Tryptophan, with its broad aromatic ring, is the signature residue of this site: three sit on strands and another in a loop. The target is an Actinomycetes protein of the polyketide cyclase / dehydrase and lipid transport family, and its partner is a helical minibinder of 92 residues.

Target sequence: MPKNLEATVDILAAPERVWQIVSDLSRMPEFSPMTRKMIPLGTPKAGTWTVNWNKDGWKVWPTSSRIVRFEPEREFAFRMNENGTTWSFTLEPIANGTRLTERRDVSAGVRWPVRKVIDTVLGGEPAFEENLLDGMKKTLAAIKAAAEAA

Starting binder: DKKTREAKKAVERFAAFLIKLRKKLKKYRERNDDEEDEEEKQRLRAFYVFIELALEAPKEVKERSPAQLLSFIIITSIQLAIFLAKVRRDRR

The predicted pose of the binder on its target:
Amino acid sequence: MPKNLEATVDILAAPERVWQIVSDLSRMPEFSPMTRKMIPLGTPKAGTWTVNWNKDGWKVWPTSSRIVRFEPEREFAFRMNENGTTWSFTLEPIANGTRLTERRDVSAGVRWPVRKVIDTVLGGEPAFEENLLDGMKKTLAAIKAAAEAA
Amino acid sequence: DKKTREAKKAVERFAAFLIKLRKKLKKYRERNDDEEDEEEKQRLRAFYVFIELALEAPKEVKERSPAQLLSFIIITSIQLAIFLAKVRRDRR
Repeated sequence: MPKNLEATVDILAAPERVWQIVSDLSRMPEFSPMTRKMIPLGTPKAGTWTVNWNKDGWKVWPTSSRIVRFEPEREFAFRMNENGTTWSFTLEPIANGTRLTERRDVSAGVRWPVRKVIDTVLGGEPAFEENLLDGMKKTLAAIKAAAEAA
Repeated sequence: DKKTREAKKAVERFAAFLIKLRKKLKKYRERNDDEEDEEEKQRLRAFYVFIELALEAPKEVKERSPAQLLSFIIITSIQLAIFLAKVRRDRR
């Protein structure tokens, strides 16, 4: 069973700067090791769909999502159509910058028969989940580095 | 080698299938454009872009082994089937 995942980083940059980086989906491949492309179908806002090209080592596969929340400087969230999970980036102002949290929330009752086949190809559910959390931490570290470089 | 050549031929046949599917989807969208709400249009656009991304992927994997090429076909076919099933369910 997939579980809710969460990772957090404190960034020495204003929420406006962090938001500009996080909300630019064309830059997601720079930050996320499991993302090859993330393409919005129109201006990013609630209701906008994305088509994504993912990778894990030598394996590549497409997915799609719908943006469910797009609140400047506060939250960017999208729901994966294939398995119903919701990914989010939440920004919280703190004394010296921004606390950025990335979450993967599992919807109750998501039951795709094909999920087991994909999990098997990707090395099994526990190994895939560990790779996801590691990738989330790397994504946050890369966003922090980019935001703080300016 | 022979295995790499055979895997590349399988990818080419899969690409031909995707081209036919894209053509059918384009005709469906043109025939039904006035009858569909904005959400259904977004779903059909996503499916169309999904097919285009799948068609571009072999161009980006010049050095892939036969196993990697076959895995691409298998995974892409599964995701395409899931995506199509989701579109049909949401229409009901």

Every structure and binding effect described here is predicted by computation, not measured. Replacements are always in the binder, and each mutant is compared with the parent sequence, the best design up to that point.

## Mutant 1

If Q68R and I82L went into the binder, would the complex be more or less stable?

Prediction: More stable. The starting binder has no reliable placement on the target, but this mutant finds one. On helix 3, R68 lies against target W58 and L82 against target E82. Arginine suits an aromatic face, and leucine can meet the carbon stem of glutamate, so either could be responsible. Both enter the parent sequence.

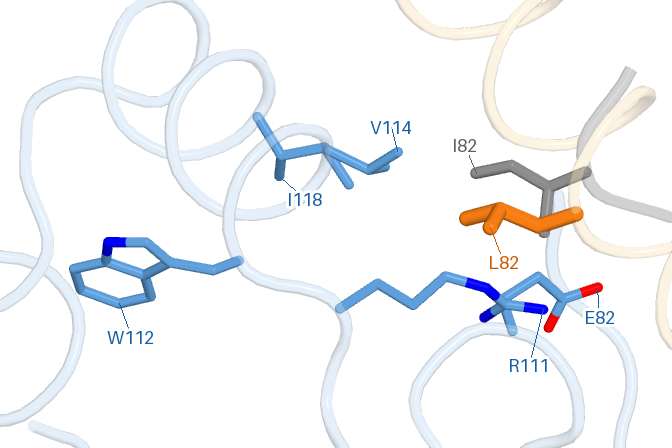
I82L, with the old side chain gray, the new one orange, and target E82, R111, W112, V114 and I118 blue. Dashes in these pictures mark polar contacts in a single prediction; the text follows the consensus of the predictions, so the two can differ.

## Mutant 2

Is there any binding benefit from R43A and I74L?

Prediction: None; the pair is a liability. In the parent sequence, R43 on helix 2 rests on target W49, while I74 on helix 3 grazes target V117. With one shortened and the other rebranched, the binder no longer docks convincingly. We cannot separate their effects here, and the pair is dropped.

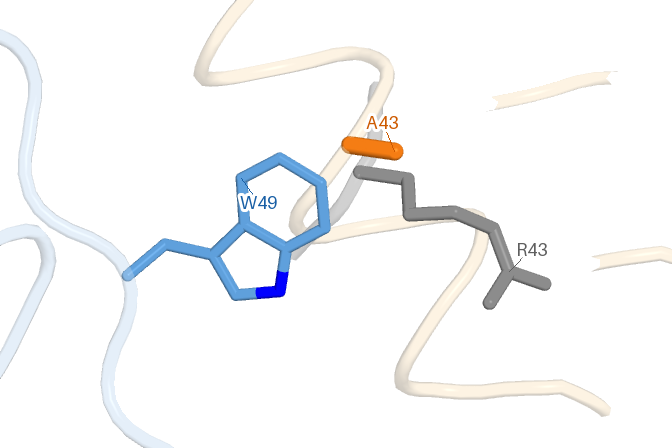
R43A beside target W49.

## Mutant 3

Is this binder improved by A46Q, R68M and Q79K?

Prediction: It appears not; binding worsens greatly. Each position touches a target tryptophan in the parent sequence: A46 meets W49, R68 meets W58, and Q79 meets W61. Q79 also contacts target E82 and hydrogen-bonds to the backbone of target P62. Crowding at 46, lost charge at 68 or altered hydrogen bonding at 79 might explain why no dependable complex emerges. The parent sequence stands.

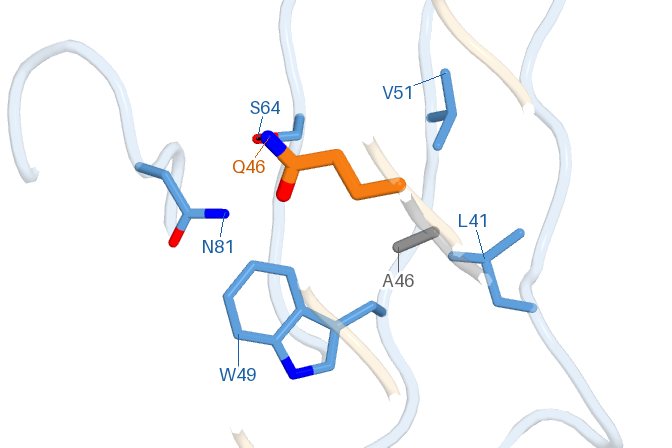
A46Q among target L41, W49, V51, S64 and N81.

## Mutant 4

Is the interaction likely to be reinforced by E39Y, L53F and Q79R?

Prediction: No, likely left as is. On helix 2, Y39 trades a hydrogen bond to target W49 for packing, and F53 meets target I39, V51 and W53 as leucine does. R79 touches target W61 and P62, without glutamine's backbone bond or its contact with target E82.

The binder shifts: F72 reaches target V60, but Q42, E60 and I75 each lose an interaction. Gains and losses may cancel, and nothing is carried forward.

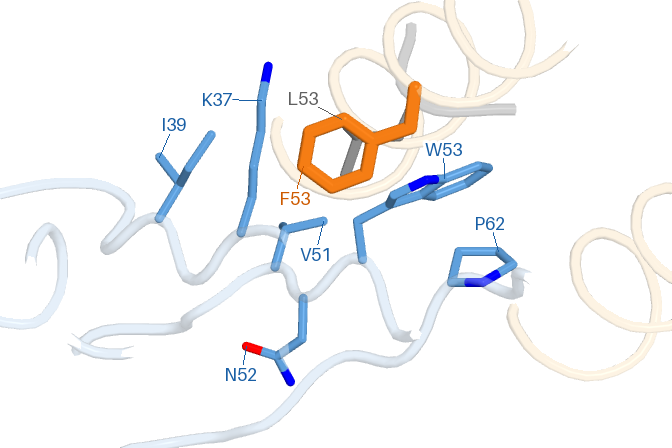
L53F near target I39, V51, W53 and P62.

## Mutant 5

Do A46T and Q79K strengthen or weaken the complex?

Prediction: They weaken it severely. The mutant has no trustworthy fit and is set aside. Threonine adds a branch where A46 sits on target W49, and lysine removes the amide that bonds to the backbone of target P62. Positions 46 and 79 again change together, so either may be at fault. The arginine tolerated in mutant 4 argues against blaming positive charge at 79 alone.

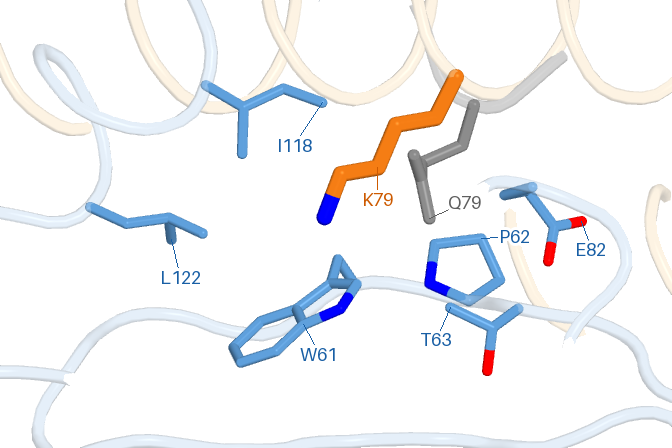
Q79K, laid onto the parent sequence's pose, near target W61, P62, T63 and E82.

## Mutant 6

Is the mutant with F50D and L53M predicted to bind more strongly?

Prediction: No, it appears to bind far more weakly. In the parent sequence, F50 on helix 2 covers target P62 and T63, and L53 meets target I39, V51 and W53. The mutant loses its clear placement and is discarded. Burying charged aspartate in place of a ring seems the likelier cause, since methionine remains hydrophobic.

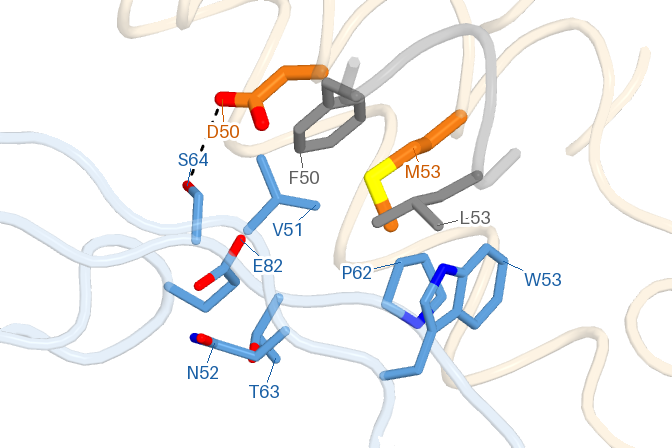
F50D and L53M facing target V51, W53, P62 and T63.

## Mutant 7

With Q42W and A85D in the binder, would the complex be more or less stable?

Prediction: Less stable. Q42 on helix 2 lies against target W49 and hydrogen-bonds to its backbone, an arrangement that bulky tryptophan probably cannot copy. A85 has no lasting target contact, although aspartate could unsettle helix 3 there. Docking becomes uncertain, and neither replacement stays.

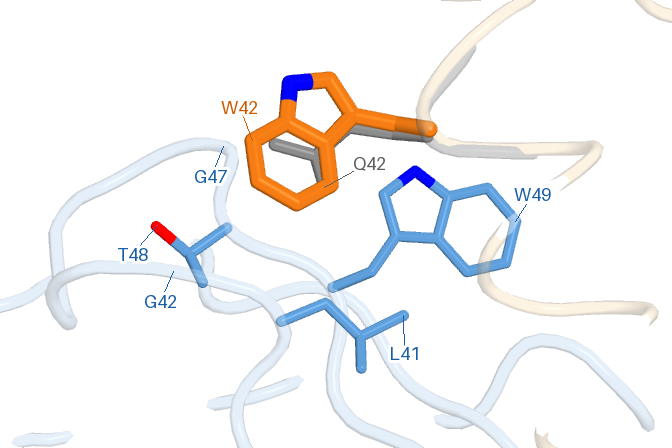
Q42W beside target L41, G47, T48 and W49.

## Mutant 8

Does any binding benefit come from A46Y and I78M?

Prediction: None; they are a serious liability. In the parent sequence, A46 touches target W49, and I78 on helix 3 touches target V117 and I118. The mutant finds no convincing seat and is rejected. Three larger residues at 46 now accompany steep losses, suggesting little room against the target's ring, though none is tested alone.

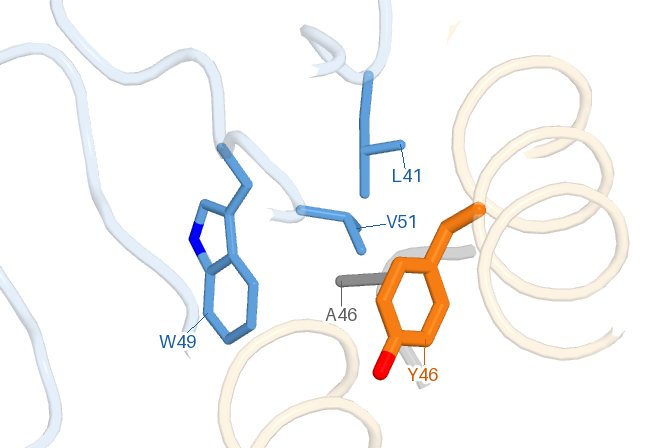
A46Y with target L41, W49 and V51.

## Mutant 9

Do R45F and A57L improve this binder?

Prediction: It appears not; binding worsens sharply. Both sit on helix 2, where R45 leans on target L41 and A57 on target W53. Hydrophobic replacements might seem to suit those neighbours, yet no reliable complex results. Leucine may be too large, or phenylalanine too rigid. We keep the parent sequence.

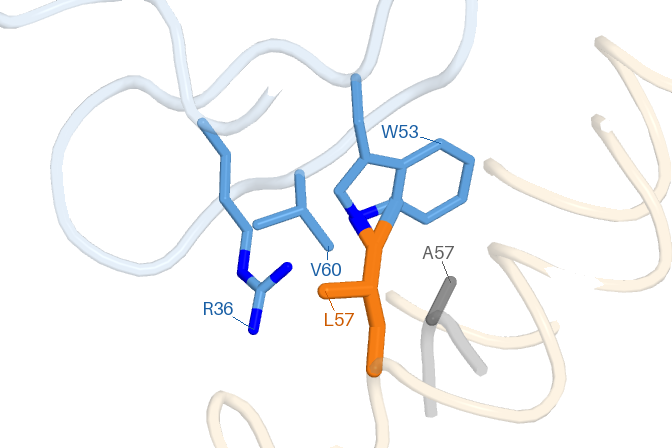
A57L near target R36, W53 and V60.

## Mutant 10

Are R43A, E56S and A57G likely to reinforce the interaction?

Prediction: Yes, likely reinforced, and greatly. On helix 2, A43 still touches target W49, position 56 remains without a steady partner, and G57 only brushes target W53 and V60. New contacts arise elsewhere: binder V61 and K62 reach target W58, and F72 reaches target W53. Smaller side chains may let the binder settle closer.

All three join the parent sequence. R43A's presence here casts suspicion on I74L in mutant 2, without proving the case.

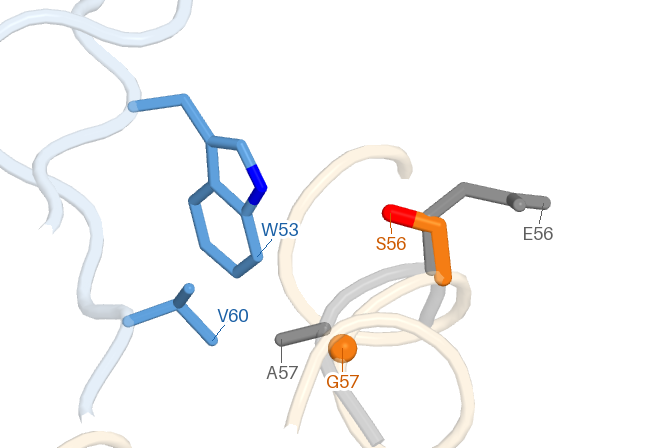
A57G and E56S with target W53 and V60.

## Mutant 11

Is the complex strengthened or weakened by E39D and L44A?

Prediction: Strengthened. In the current parent sequence, E39 forms a salt bridge with target R66. The shorter D39 keeps it while also touching and hydrogen-bonding to target W49, a plausible source of the gain. Position 44, also on helix 2, has no steady contact either way, but could act indirectly. Binder I75 gains target L122, while K86 comes near the like charge of target R66. Both replacements are kept.

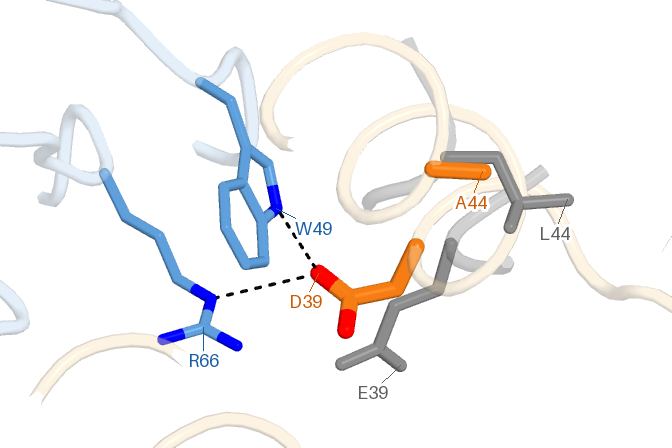
E39D and L44A with target W49 and R66.

## Mutant 12

Is tighter binding expected with F50L, I75V and F83Y?

Prediction: No, it appears much weaker. In the parent sequence, F50 covers target P62 and T63; on helix 3, I75 meets target W61 and L122, and F83 meets target W49 and S64. Two side chains shrink and the third gains a hydroxyl, which may spoil a close fit despite the similar chemistry. The mutant lacks a dependable placement and is dropped.

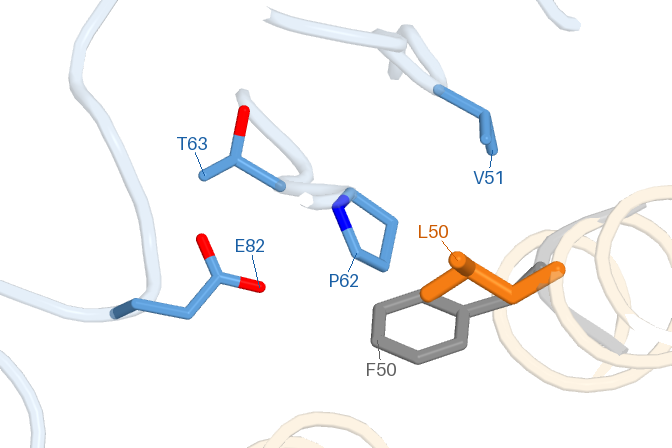
F50L among target V51, P62, T63 and E82.

## Mutant 13

If V49I and S71T went in, would the complex be more or less stable?

Prediction: More stable. The partners stay the same: position 49 on helix 2 meets target V51, and position 71 on helix 3 meets target W58. Each replacement adds one carbon, perhaps filling spare room against a nonpolar surface. Both pass into the parent sequence.

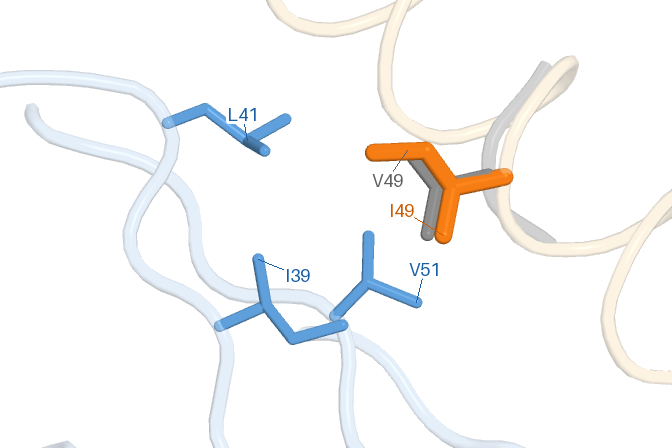
V49I beside target I39, L41 and V51.

## Mutant 14

Any binding benefit from R31E, R45K and T76S?

Prediction: None; together they are a heavy liability. In the parent sequence, R45 touches target L41 and hydrogen-bonds to its backbone, while T76 on helix 3 rests on target P62. R31 on helix 1 has no regular target partner. A lost bond, a missing methyl group or an indirect effect of charge reversal could leave the docking unresolved. None is retained.

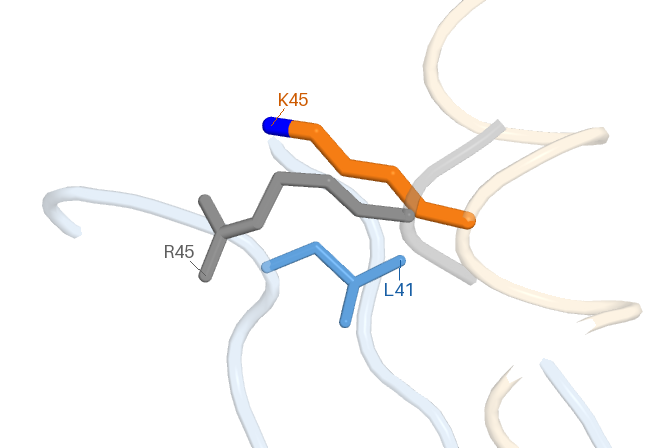
R45K beside target L41.

## Mutant 15

Is the binder improved by G57I and I74F?

Prediction: It appears not; binding becomes far worse. F74 gains contact with target V117, but I57 only skims target W53. Binder V61 and K62 leave target W58, and Q42 exchanges contact with target L41 for a backbone bond to target G47. As with A57L, bulk at 57 may obstruct a close approach, though F74 could share the blame. The parent sequence stays.

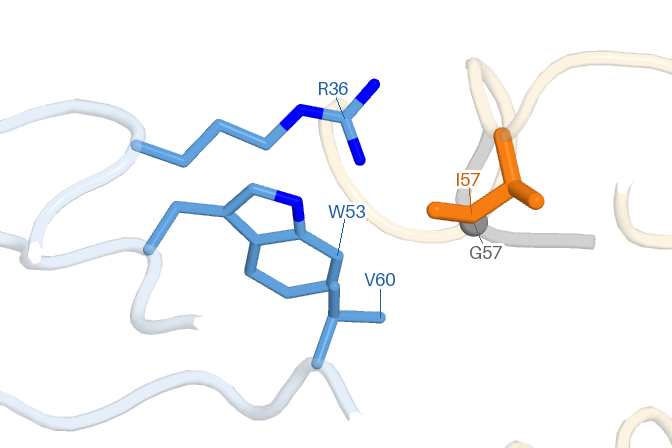
G57I near target R36, W53 and V60.

## Mutant 16

Would R45K and R92Q be likely to reinforce the interaction?

Prediction: No, likely left as is. K45 still touches target L41 but lacks arginine's backbone bond, and terminal position 92 has no steady contact before or after. That bond therefore seems dispensable, pointing toward R31E or T76S in mutant 14. The pair is not adopted.

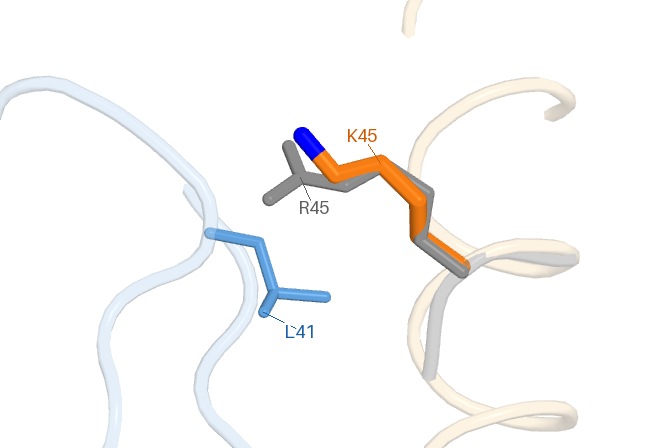
R45K with target L41.

## What this target wants

The best design overall is mutant 13: DKKTREAKKAVERFAAFLIKLRKKLKKYRERNDDEEDEDEKQAARAFYIFIELALSGPKEVKERSPARLLTFIIITSIQLALFLAKVRRDRR

It carries E39D, R43A, L44A, V49I, E56S, A57G, Q68R, S71T and I82L. Its interface is modelled with confidence, and its predicted binding is far better than the starting binder's.

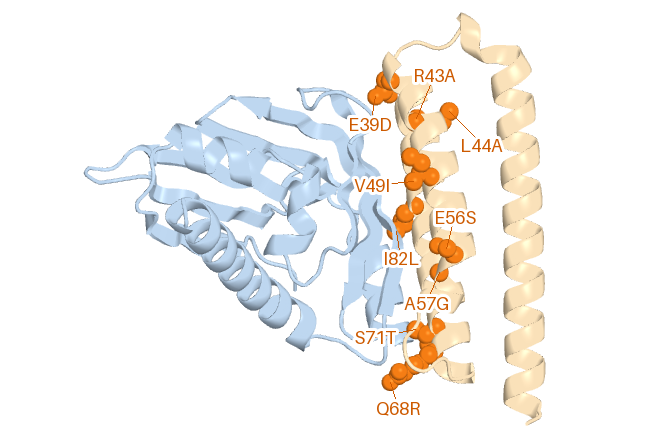
The whole final complex, with the target pale blue, the binder pale orange and side chains that differ from the start as orange spheres.

The predictions favor a binder fitted closely around the target's tryptophans. Target W49 takes hydrogen bonds from D39 and Q42, small side chains at 43 and 46, and the ring of F83. Target W53 takes hydrophobic L53 and F72, with glycine nearby at 57. Target W58 gathers V61, K62, R68 and T71, while target W61 meets I75 and Q79, whose amide also bonds to the target backbone.

Around these, the favored binder offers nonpolar surface through I49, F50, T76, I78 and L82. Its acids answer the target's arginines: D39 and D90 pair with target R66, and E60 with target R36.

Because replacements always come in groups, advice on single positions remains inference. The predictions lean against bulk at 46 or 57, tryptophan at 42, lysine at 79 and loss of the ring at 50. They favor trimming helix 2 where it approaches the target's tryptophans and adding bulk only in small steps, as at 49 and 71.